# Designing a nanobody against a PIN family toxin

The target is a putative toxin-antitoxin system toxin component of the PIN family, from the Terrabacteria group.

Target sequence: MRVVVDTNVWISGLIVRESPPGLIVSAVRQRRIEVVGSWQLATELAAVLPRPKLRCYEISAEDIRELLVLVGCDLPDVDVDVELHDPRDAPVVAAAIAGRAEAIVTGDRDLLEDEELRAWLTARGMEVISPAELLKQLSV

Starting nanobody, numbered sequentially along the chain: QVQLVESGGGLVQPGRSLRLSCAASGYTYDILLMAWYRQAPGKQRELVASILIVGETKYADSVKGRFTISRDNGKNTVYLQMNSLKPEDTAVYYCNVGDGDYWGQGTQVTVSS

Co-folded model of the target and the binder:
Amino acid sequence: MRVVVDTNVWISGLIVRESPPGLIVSAVRQRRIEVVGSWQLATELAAVLPRPKLRCYEISAEDIRELLVLVGCDLPDVDVDVELHDPRDAPVVAAAIAGRAEAIVTGDRDLLEDEELRAWLTARGMEVISPAELLKQLSV
Amino acid sequence: QVQLVESGGGLVQPGRSLRLSCAASGYTYDILLMAWYRQAPGKQRELVASILIVGETKYADSVKGRFTISRDNGKNTVYLQMNSLKPEDTAVYYCNVGDGDYWGQGTQVTVSS
């Protein structure tokens, strides 16, 4: 299964390893999930991870490097033709289109409950699912 | 306090080369992303090249094949090797850290016959 993983899912997974995001990180390391990345998503991670509010979690340099290699790829720029409630979600949607992802994995309720965006993505063969829902799909 | 010091700008003839440097100091964490932007008169600031701590790079289409970004993680310094310079490359070049969080003062590059 090819997925784009939201930045906050990555961060939560590196902090709380026993959580659904943490189990997604483990599944990616075991190559049970194929990750679609983009330069925009990698730069977002690179900007957020050093911020003071995250330093107390002491995320290892090895984990950060591994994640940046995994997500940092240069895909063609793609215009997002749907209006987004939060323009900051455009990089996740653009990466999903450019990388032909099957799902966007997020804990963001605004994305999970956006019926217009979900309908638009479903028409293109893409779904928006939570980390817990992705794990449920993998267990079968 | 993070401070960025750019150097290497100047006036050159078309077809010549320049090498820009930016040294970052005053940080207490690994700098994950370093970049060069440029701004020509009357234009918006644009990304020229960026580099992740792991070595992955991205270039603007207008500079691919002519410019090379590199970094020395031991010195926290980013470089921009600019070959085959054109008048269109004339701009103030800015060093950037943290996706816009920190900026240098800029260094002028002028390509003129």
């Amino acid at each position: 299964m090819r997925v784009v993983v939201d930045t906050n899912v990555w961060i939560s997974g590196l902090i709380v390893r026993e959580s659904p995001p943490g189990l997604i990180v483990s599944a990616v390391r075991q190559r049970r999930i194929e990750v679609v990345g983009s330069w925009q998503l990698a730069t977002e991670l690179a900007a957020v991870l050093p911020r003071p509010k995250l330093r107390c979690y002491e995320i290892s340099a090895e984990d950060i490097r591994e994640l940046l290699v995994l997500v940092g790829c240069d895909l063609p720029d793609v215009d997002v033709d749907v209006e987004l409630h939060d323009p900051r979600d455009a990089p996740v949607v653009a990466a999903a289109i450019a990388g032909r992802a099957e799902a966007i994995v997020t804990g963001d309720r605004d994305l999970l409950e956006d019926e217009e965006l979900r309908a638009w993505l479903t028409a293109r063969g893409m779904e928006v699912i939570s980390p817990a829902e992705l794990l449920k799909q993998l267990s079968v | 306090q993070v401070q960025l010091v750019e150097s290497g700008g100047g006036l050159v003839q078309p077809g010549r080369s320049l090498r820009l440097s930016c040294a970052a100091s005053g940080y207490t964490y690994d700098i994950l992303l370093m970049a060069w932007y440029r701004q020509a008169p009357g234009k918006q600031r644009e990304l020229v090249a960026s580099i992740l701590i792991v070595g992955e790079t991205k270039y603007a289409d207008s500079v691919k094949g002519r410019f090379t970004i590199s970094r020395d993680n031991g010195k926290n310094t980013v470089y921009l090797q600019m070959n085959s310079l054109k008048p269109e490359d004339t701009a103030v070049y800015y060093c950037n850290v943290g996706d816009g969080d920190y900026w240098g003062q800029g260094t002028q590059v002028t390509v003129s016959s």

All structures and effects on binding described here are computed predictions, not measurements.

## The binder's CDR1 and CDR2 loops

Tyr29Arg, in CDR1, likely leaves complex formation unaffected. The starting design has no reliably predicted position on the target, so there are no earlier contacts to compare. The new arginine lies near target Arg55, where two positive charges offer little prospect of attraction. The starting design remains the running best.

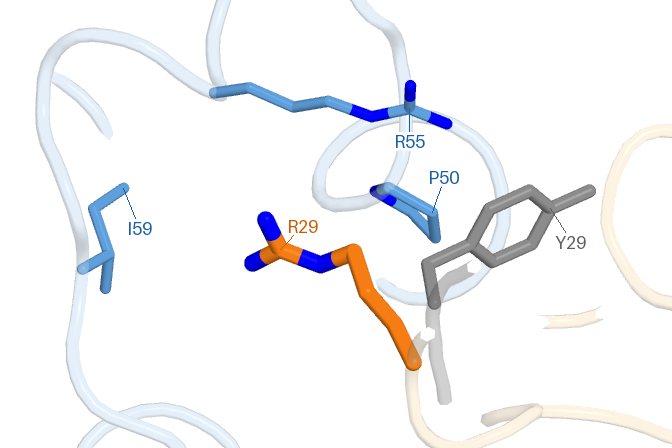
Tyr29Arg near target Pro50, Arg55 and Ile59, with the old side chain in gray, the new one in orange and target residues in blue. The close-ups each come from a single predicted structure, whose polar contacts are dashed; the description keeps to bonds found in a majority of the models.

Computationally, the binder carrying Ser50Tyr in CDR2 binds less favorably than the running best. A small polar side chain becomes a large aromatic one, but neither design docks reliably enough for contacts to explain the loss.

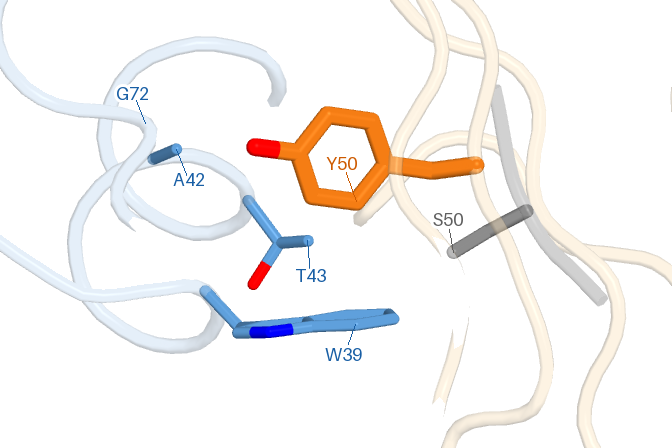
Ser50Tyr with target Trp39, Ala42, Thr43 and Gly72.

Leu32Val/Lys58Val is predicted to weaken binding. It shortens a hydrophobic side chain in CDR1 and removes a positive charge from CDR2. The binding mode remains uncertain, and the two effects cannot be separated.

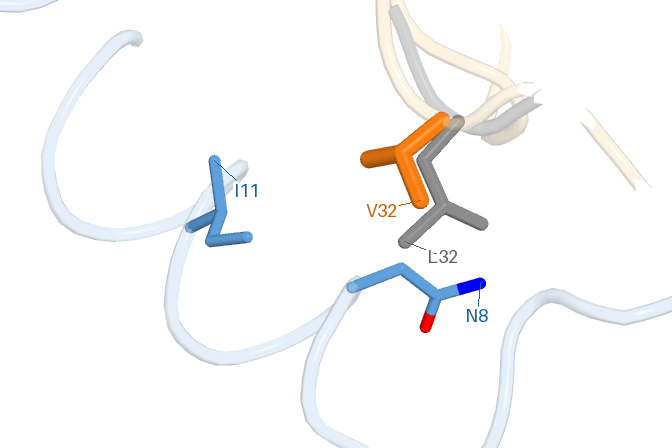
Leu32Val near target Asn8 and Ile11, with the old binder laid onto the new pose.

Taken alone, the Leu52Tyr variant is expected to bind less tightly than the running best. It puts an aromatic ring in place of an aliphatic CDR2 side chain, again without a dependable structure to show why that is unfavorable.

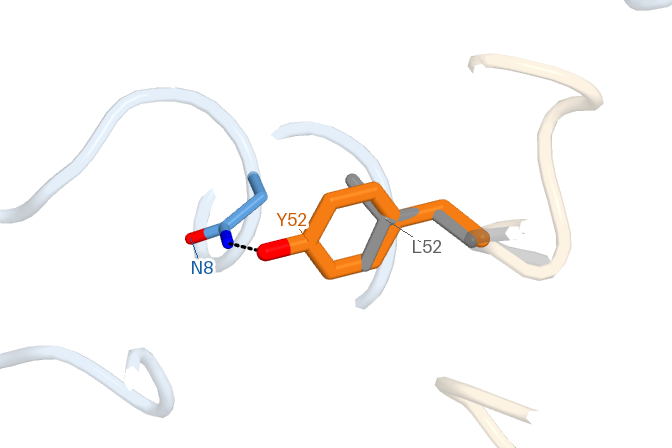
Leu52Tyr near target Asn8, with the old binder laid onto the new pose.

With Ser50Asn in place, the modelled binder underperforms the running best. Its contacts are uncertain, but both asparagine and tyrosine are larger than serine, which suggests limited room at this position.

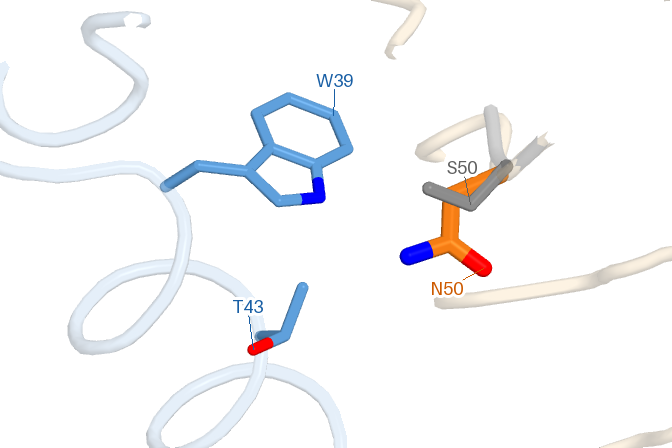
Ser50Asn with target Trp39 and Thr43.

The sequence containing Asp30Glu/Leu52Ile is predicted to bind more loosely. Both substitutions are conservative: one lengthens an acidic side chain in CDR1, and the other moves a branch point in CDR2. No clear binding mode emerges, and this variant cannot tell us which is responsible.

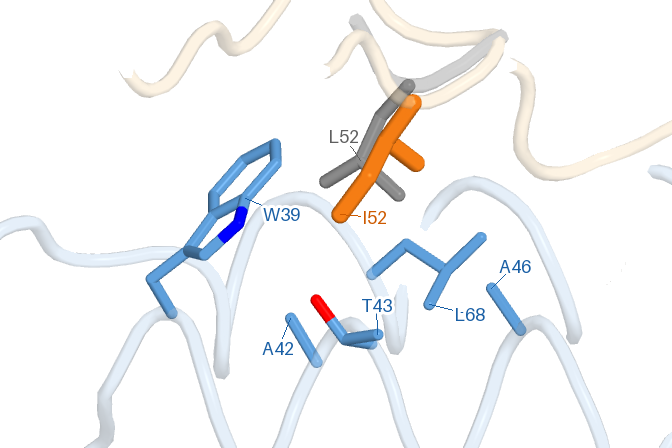
Leu52Ile with target Trp39, Ala42, Thr43, Ala46 and Leu68.

## The surface around target Trp39

Leu33Met/Glu56Ser likely favors complex formation, and by a large margin. The binder now takes a well-defined position against the target's helices. Met33 in CDR1 rests against target Trp39 and Thr43, while Ser56 in CDR2 also touches Trp39. Flexible methionine may mold itself to the indole ring, and serine may spare the interface the cost of burying a charge, but the credit belongs to the pair. Both substitutions are carried forward in the new running best.

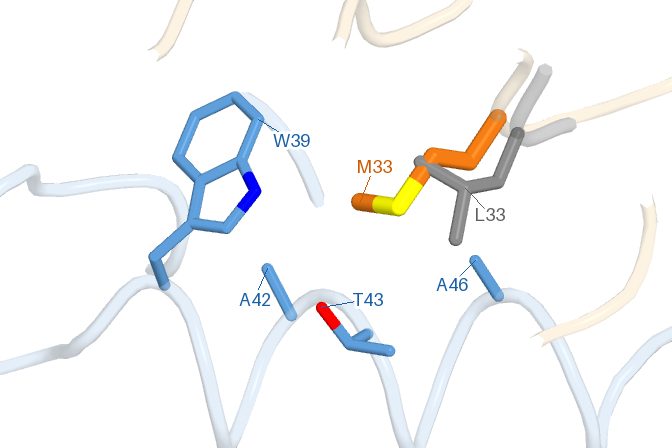
Leu33Met with target Trp39, Ala42, Thr43 and Ala46.

Computationally, the binder carrying Leu52Ile, now without the change at position 30, binds far less favorably than the running best. Binder Leu52 contacts both Trp39 and Leu68 of the target, and with isoleucine the defined binding mode disappears. The two side chains are equal in size, so shape is the probable cause: isoleucine branches closer to the backbone.

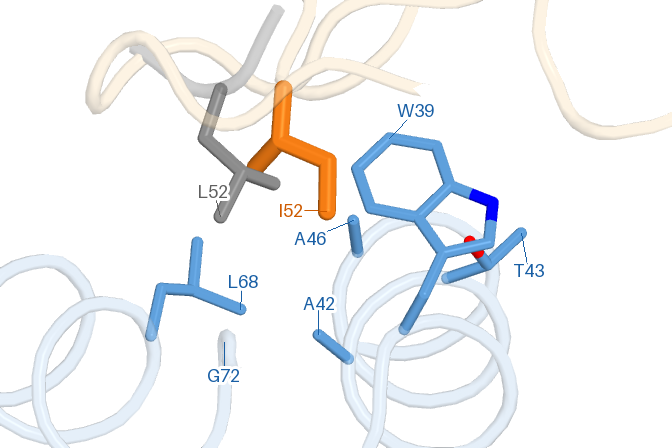
Leu52Ile among target Trp39, Ala42, Thr43, Ala46, Leu68 and Gly72.

Ser50Arg greatly weakens predicted binding. Binder Ser50 sits against target Trp39 and forms a hydrogen bond with it, whereas the arginine variant cannot be placed reliably. Together with the tyrosine and asparagine results, this points to a tight space suited to a small hydroxyl-bearing side chain.

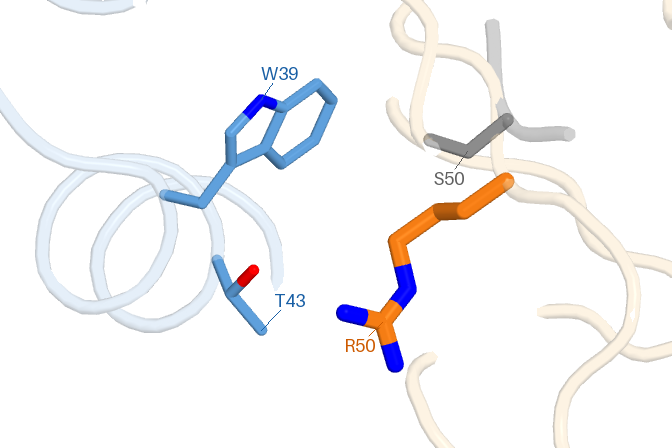
Ser50Arg with target Trp39 and Thr43.

The Leu52Val variant is expected to bind much less tightly than the running best. Its position on the target becomes uncertain, perhaps because valine is too short to bridge target Trp39 and Leu68 as leucine does. Larger, smaller and differently branched side chains have all fared worse here, so hydrophobicity alone seems insufficient.

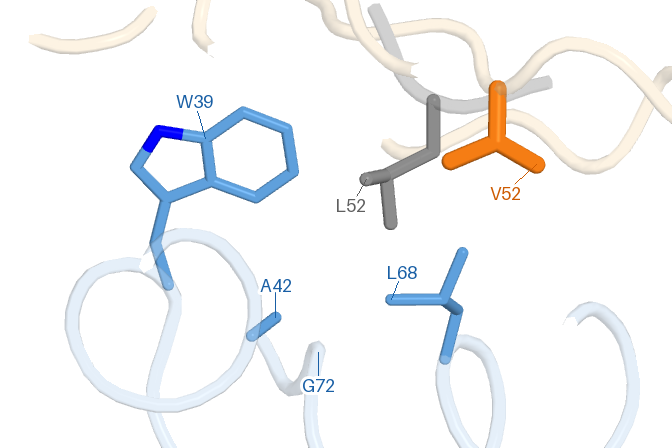
Leu52Val with target Trp39, Ala42, Leu68 and Gly72.

## The binder's charged side chains

With Asp30Trp in place, the modelled binder underperforms the running best. Binder Asp30 only grazes target Arg65, while tryptophan reaches target Pro50, Ala61 and Ile64. These added contacts do not explain the loss, and they show that touching more of the target need not improve a design.

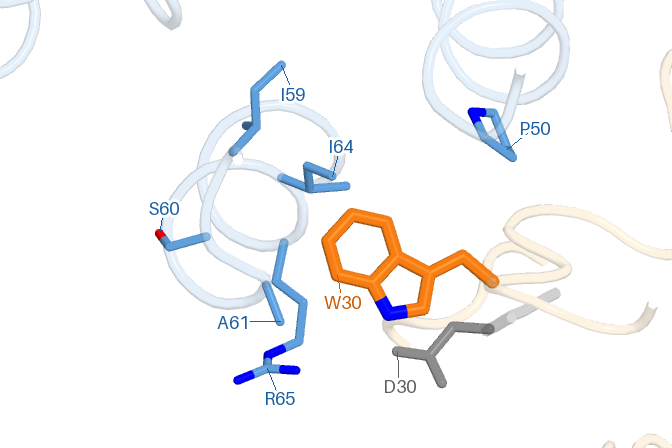
Asp30Trp with target Pro50, Ala61, Ile64 and Arg65.

The sequence containing Lys58Arg/Asp99Pro is predicted to bind far more loosely. In the running best, Lys58 lies against target Trp39 and forms a salt bridge with target Asp74, and Asp99 in CDR3 contacts target Thr43. The variant no longer docks convincingly. Arginine keeps the charge but changes its geometry, and proline constrains the loop backbone; either or both could be responsible.

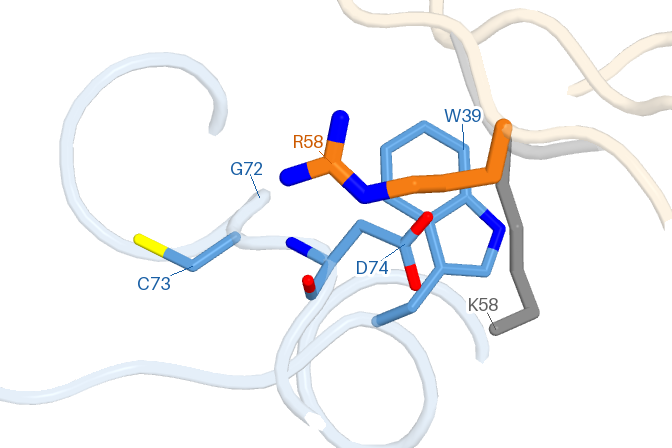
Lys58Arg near target Trp39, Gly72, Cys73 and Asp74, with the variant laid onto the earlier design's pose.

Asp99Asn likely favors complex formation. Asparagine contacts target Thr43 just as aspartate does, so the contacts alone do not account for the gain. Since the substitution keeps the size but removes the charge, a reasonable inference is that a neutral side chain sheds water more easily against this uncharged surface. Asn99 joins the running best.

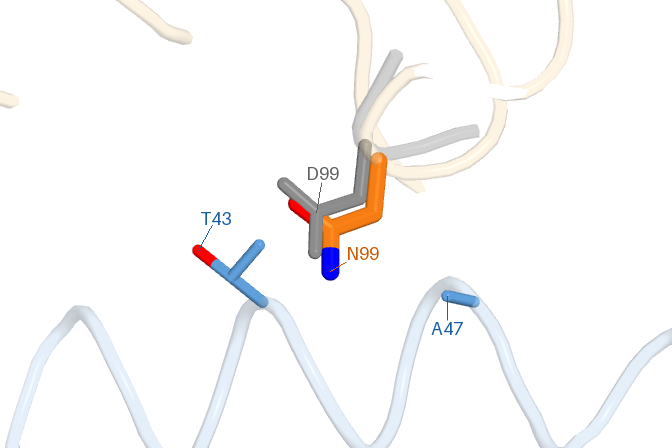
Asp99Asn with target Thr43 and Ala47.

## The helical face around target Ala46 and Leu68

Computationally, the binder carrying Leu32Met binds much less favorably than the running best. Binder Leu32 nestles among target Ala46, Pro50, Ile64 and Leu68. Methionine keeps the other contacts but loses Leu68. Leucine's forked end probably fills this hydrophobic site in a way that an unbranched chain cannot.

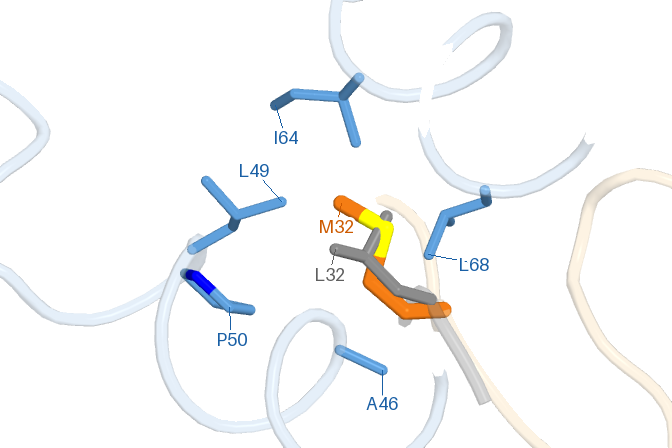
Leu32Met with target Ala46, Leu49, Pro50, Ile64 and Leu68.

Asn99Val improves predicted binding. Valine keeps the contact with target Thr43 and adds Ala46 and Ala47, whose methyl groups suit a compact nonpolar partner. The progression from charged aspartate through neutral asparagine to valine suggests that this patch prefers hydrophobic contact. Val99 replaces Asn99 in the running best.

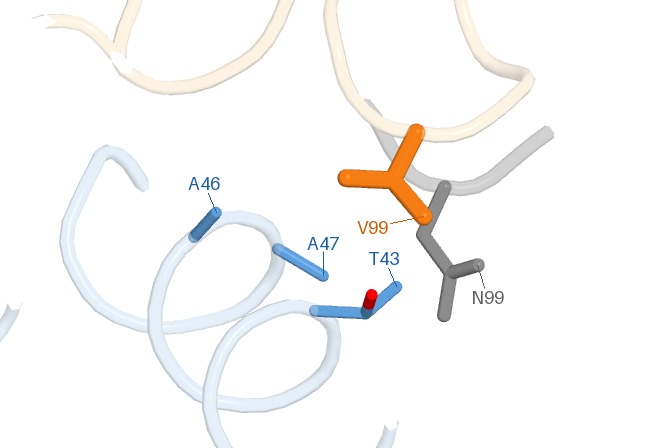
Asn99Val with target Thr43, Ala46 and Ala47.

## Around target Arg65 and Asp74

Taken alone, the Ile53Tyr variant is expected to bind less tightly than the running best. Both side chains at this CDR2 position lean on target Arg65, so the contacts leave the difference unexplained. An aromatic ring can stack favorably on arginine, but no net benefit appears here.

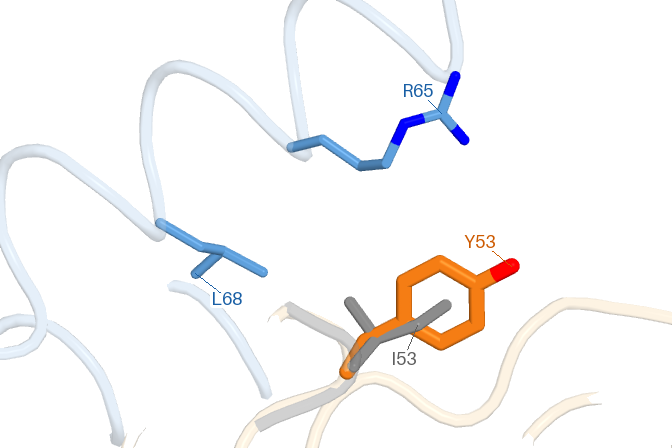
Ile53Tyr with target Arg65 and Leu68.

With Asp30Phe in place, the modelled binder roughly matches the running best. Aspartate only brushes target Ala61 and Arg65, whereas phenylalanine settles against Ala61, and binder Thr28 gains a hydrogen bond to target Arg55. As with tryptophan, extra contact from this position brings no advantage, and Asp30 stays.

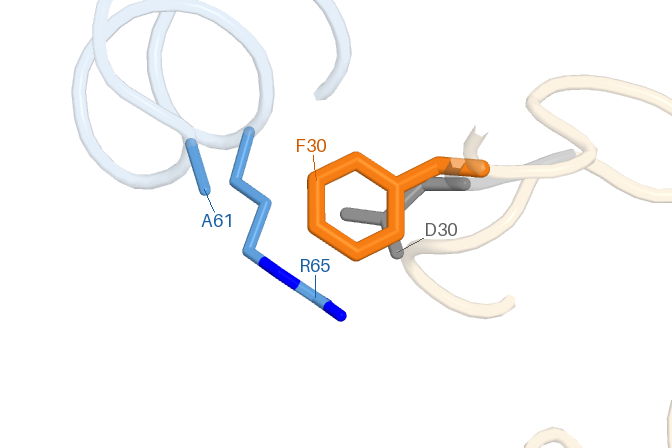
Asp30Phe with target Ala61 and Arg65.

The sequence containing Lys58Tyr is predicted to bind far more loosely. Tyrosine still touches target Trp39, but the salt bridge to target Asp74 is gone and the whole binder shifts. Binder Met33 loses its contact with Trp39, binder Ser50 loses its hydrogen bond to the same residue, and binder Ile53 leaves target Arg65. Binder Asp61 also comes close to target Asp77, pairing two negative charges. Lysine therefore appears to help hold the binder in the orientation that its other contacts need.

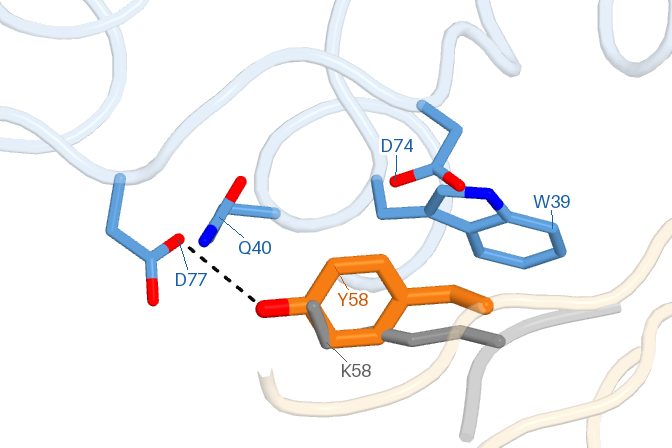
Lys58Tyr with target Trp39, Gln40, Asp74 and Asp77.

## The interface as a whole

The best design overall is Leu33Met/Glu56Ser/Asp99Val. It is predicted to bind far better than the starting nanobody, and its interface is modelled with confidence.

Final sequence: QVQLVESGGGLVQPGRSLRLSCAASGYTYDILMMAWYRQAPGKQRELVASILIVGSTKYADSVKGRFTISRDNGKNTVYLQMNSLKPEDTAVYYCNVGVGDYWGQGTQVTVSS

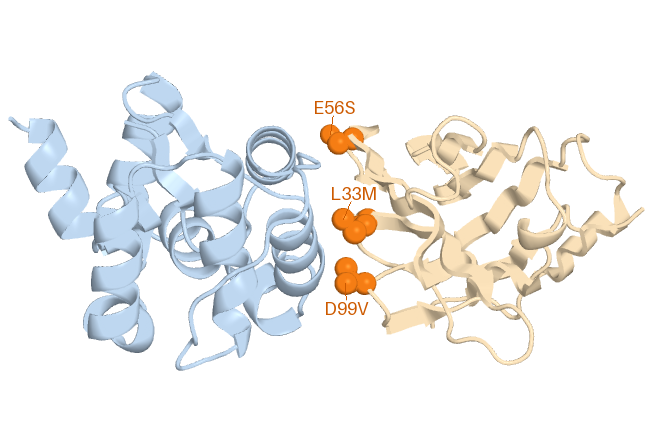
The whole final complex, with the target in pale blue, the binder in pale orange and the side chains that differ from the start as orange spheres.

The predictions favor a binder that surrounds target Trp39. Its side of this site consists of a small, hydrogen-bonding Ser50, a Leu52 that also reaches target Leu68, and flexible Met33 with small, neutral Ser56, whose benefit is known only as a pair. Binder Lys58 completes the site, lying against Trp39 while its positive charge meets target Asp74.

Along the target's helices, the predictions favor aliphatic side chains of a particular shape. Binder Leu32 fits among target Ala46, Leu49, Pro50, Ile64 and Leu68, and compact Val99 covers target Thr43, Ala46 and Ala47. Binder Ile53 rests on target Arg65, beside the untested Val54, which contacts target Arg65, Leu68 and Val69. Binder Tyr29 meets target Pro50 and Arg55, although arginine does about as well there in the starting design.

The predictions argue against enlarging binder Ser50, exchanging Leu32 or Leu52 even for similar hydrophobic residues, giving up the Lys58 salt bridge, or leaving a negative charge at position 99. Aromatic bulk at binder positions 30 and 53 is at best neutral. Close fit to this target appears to matter more than added size.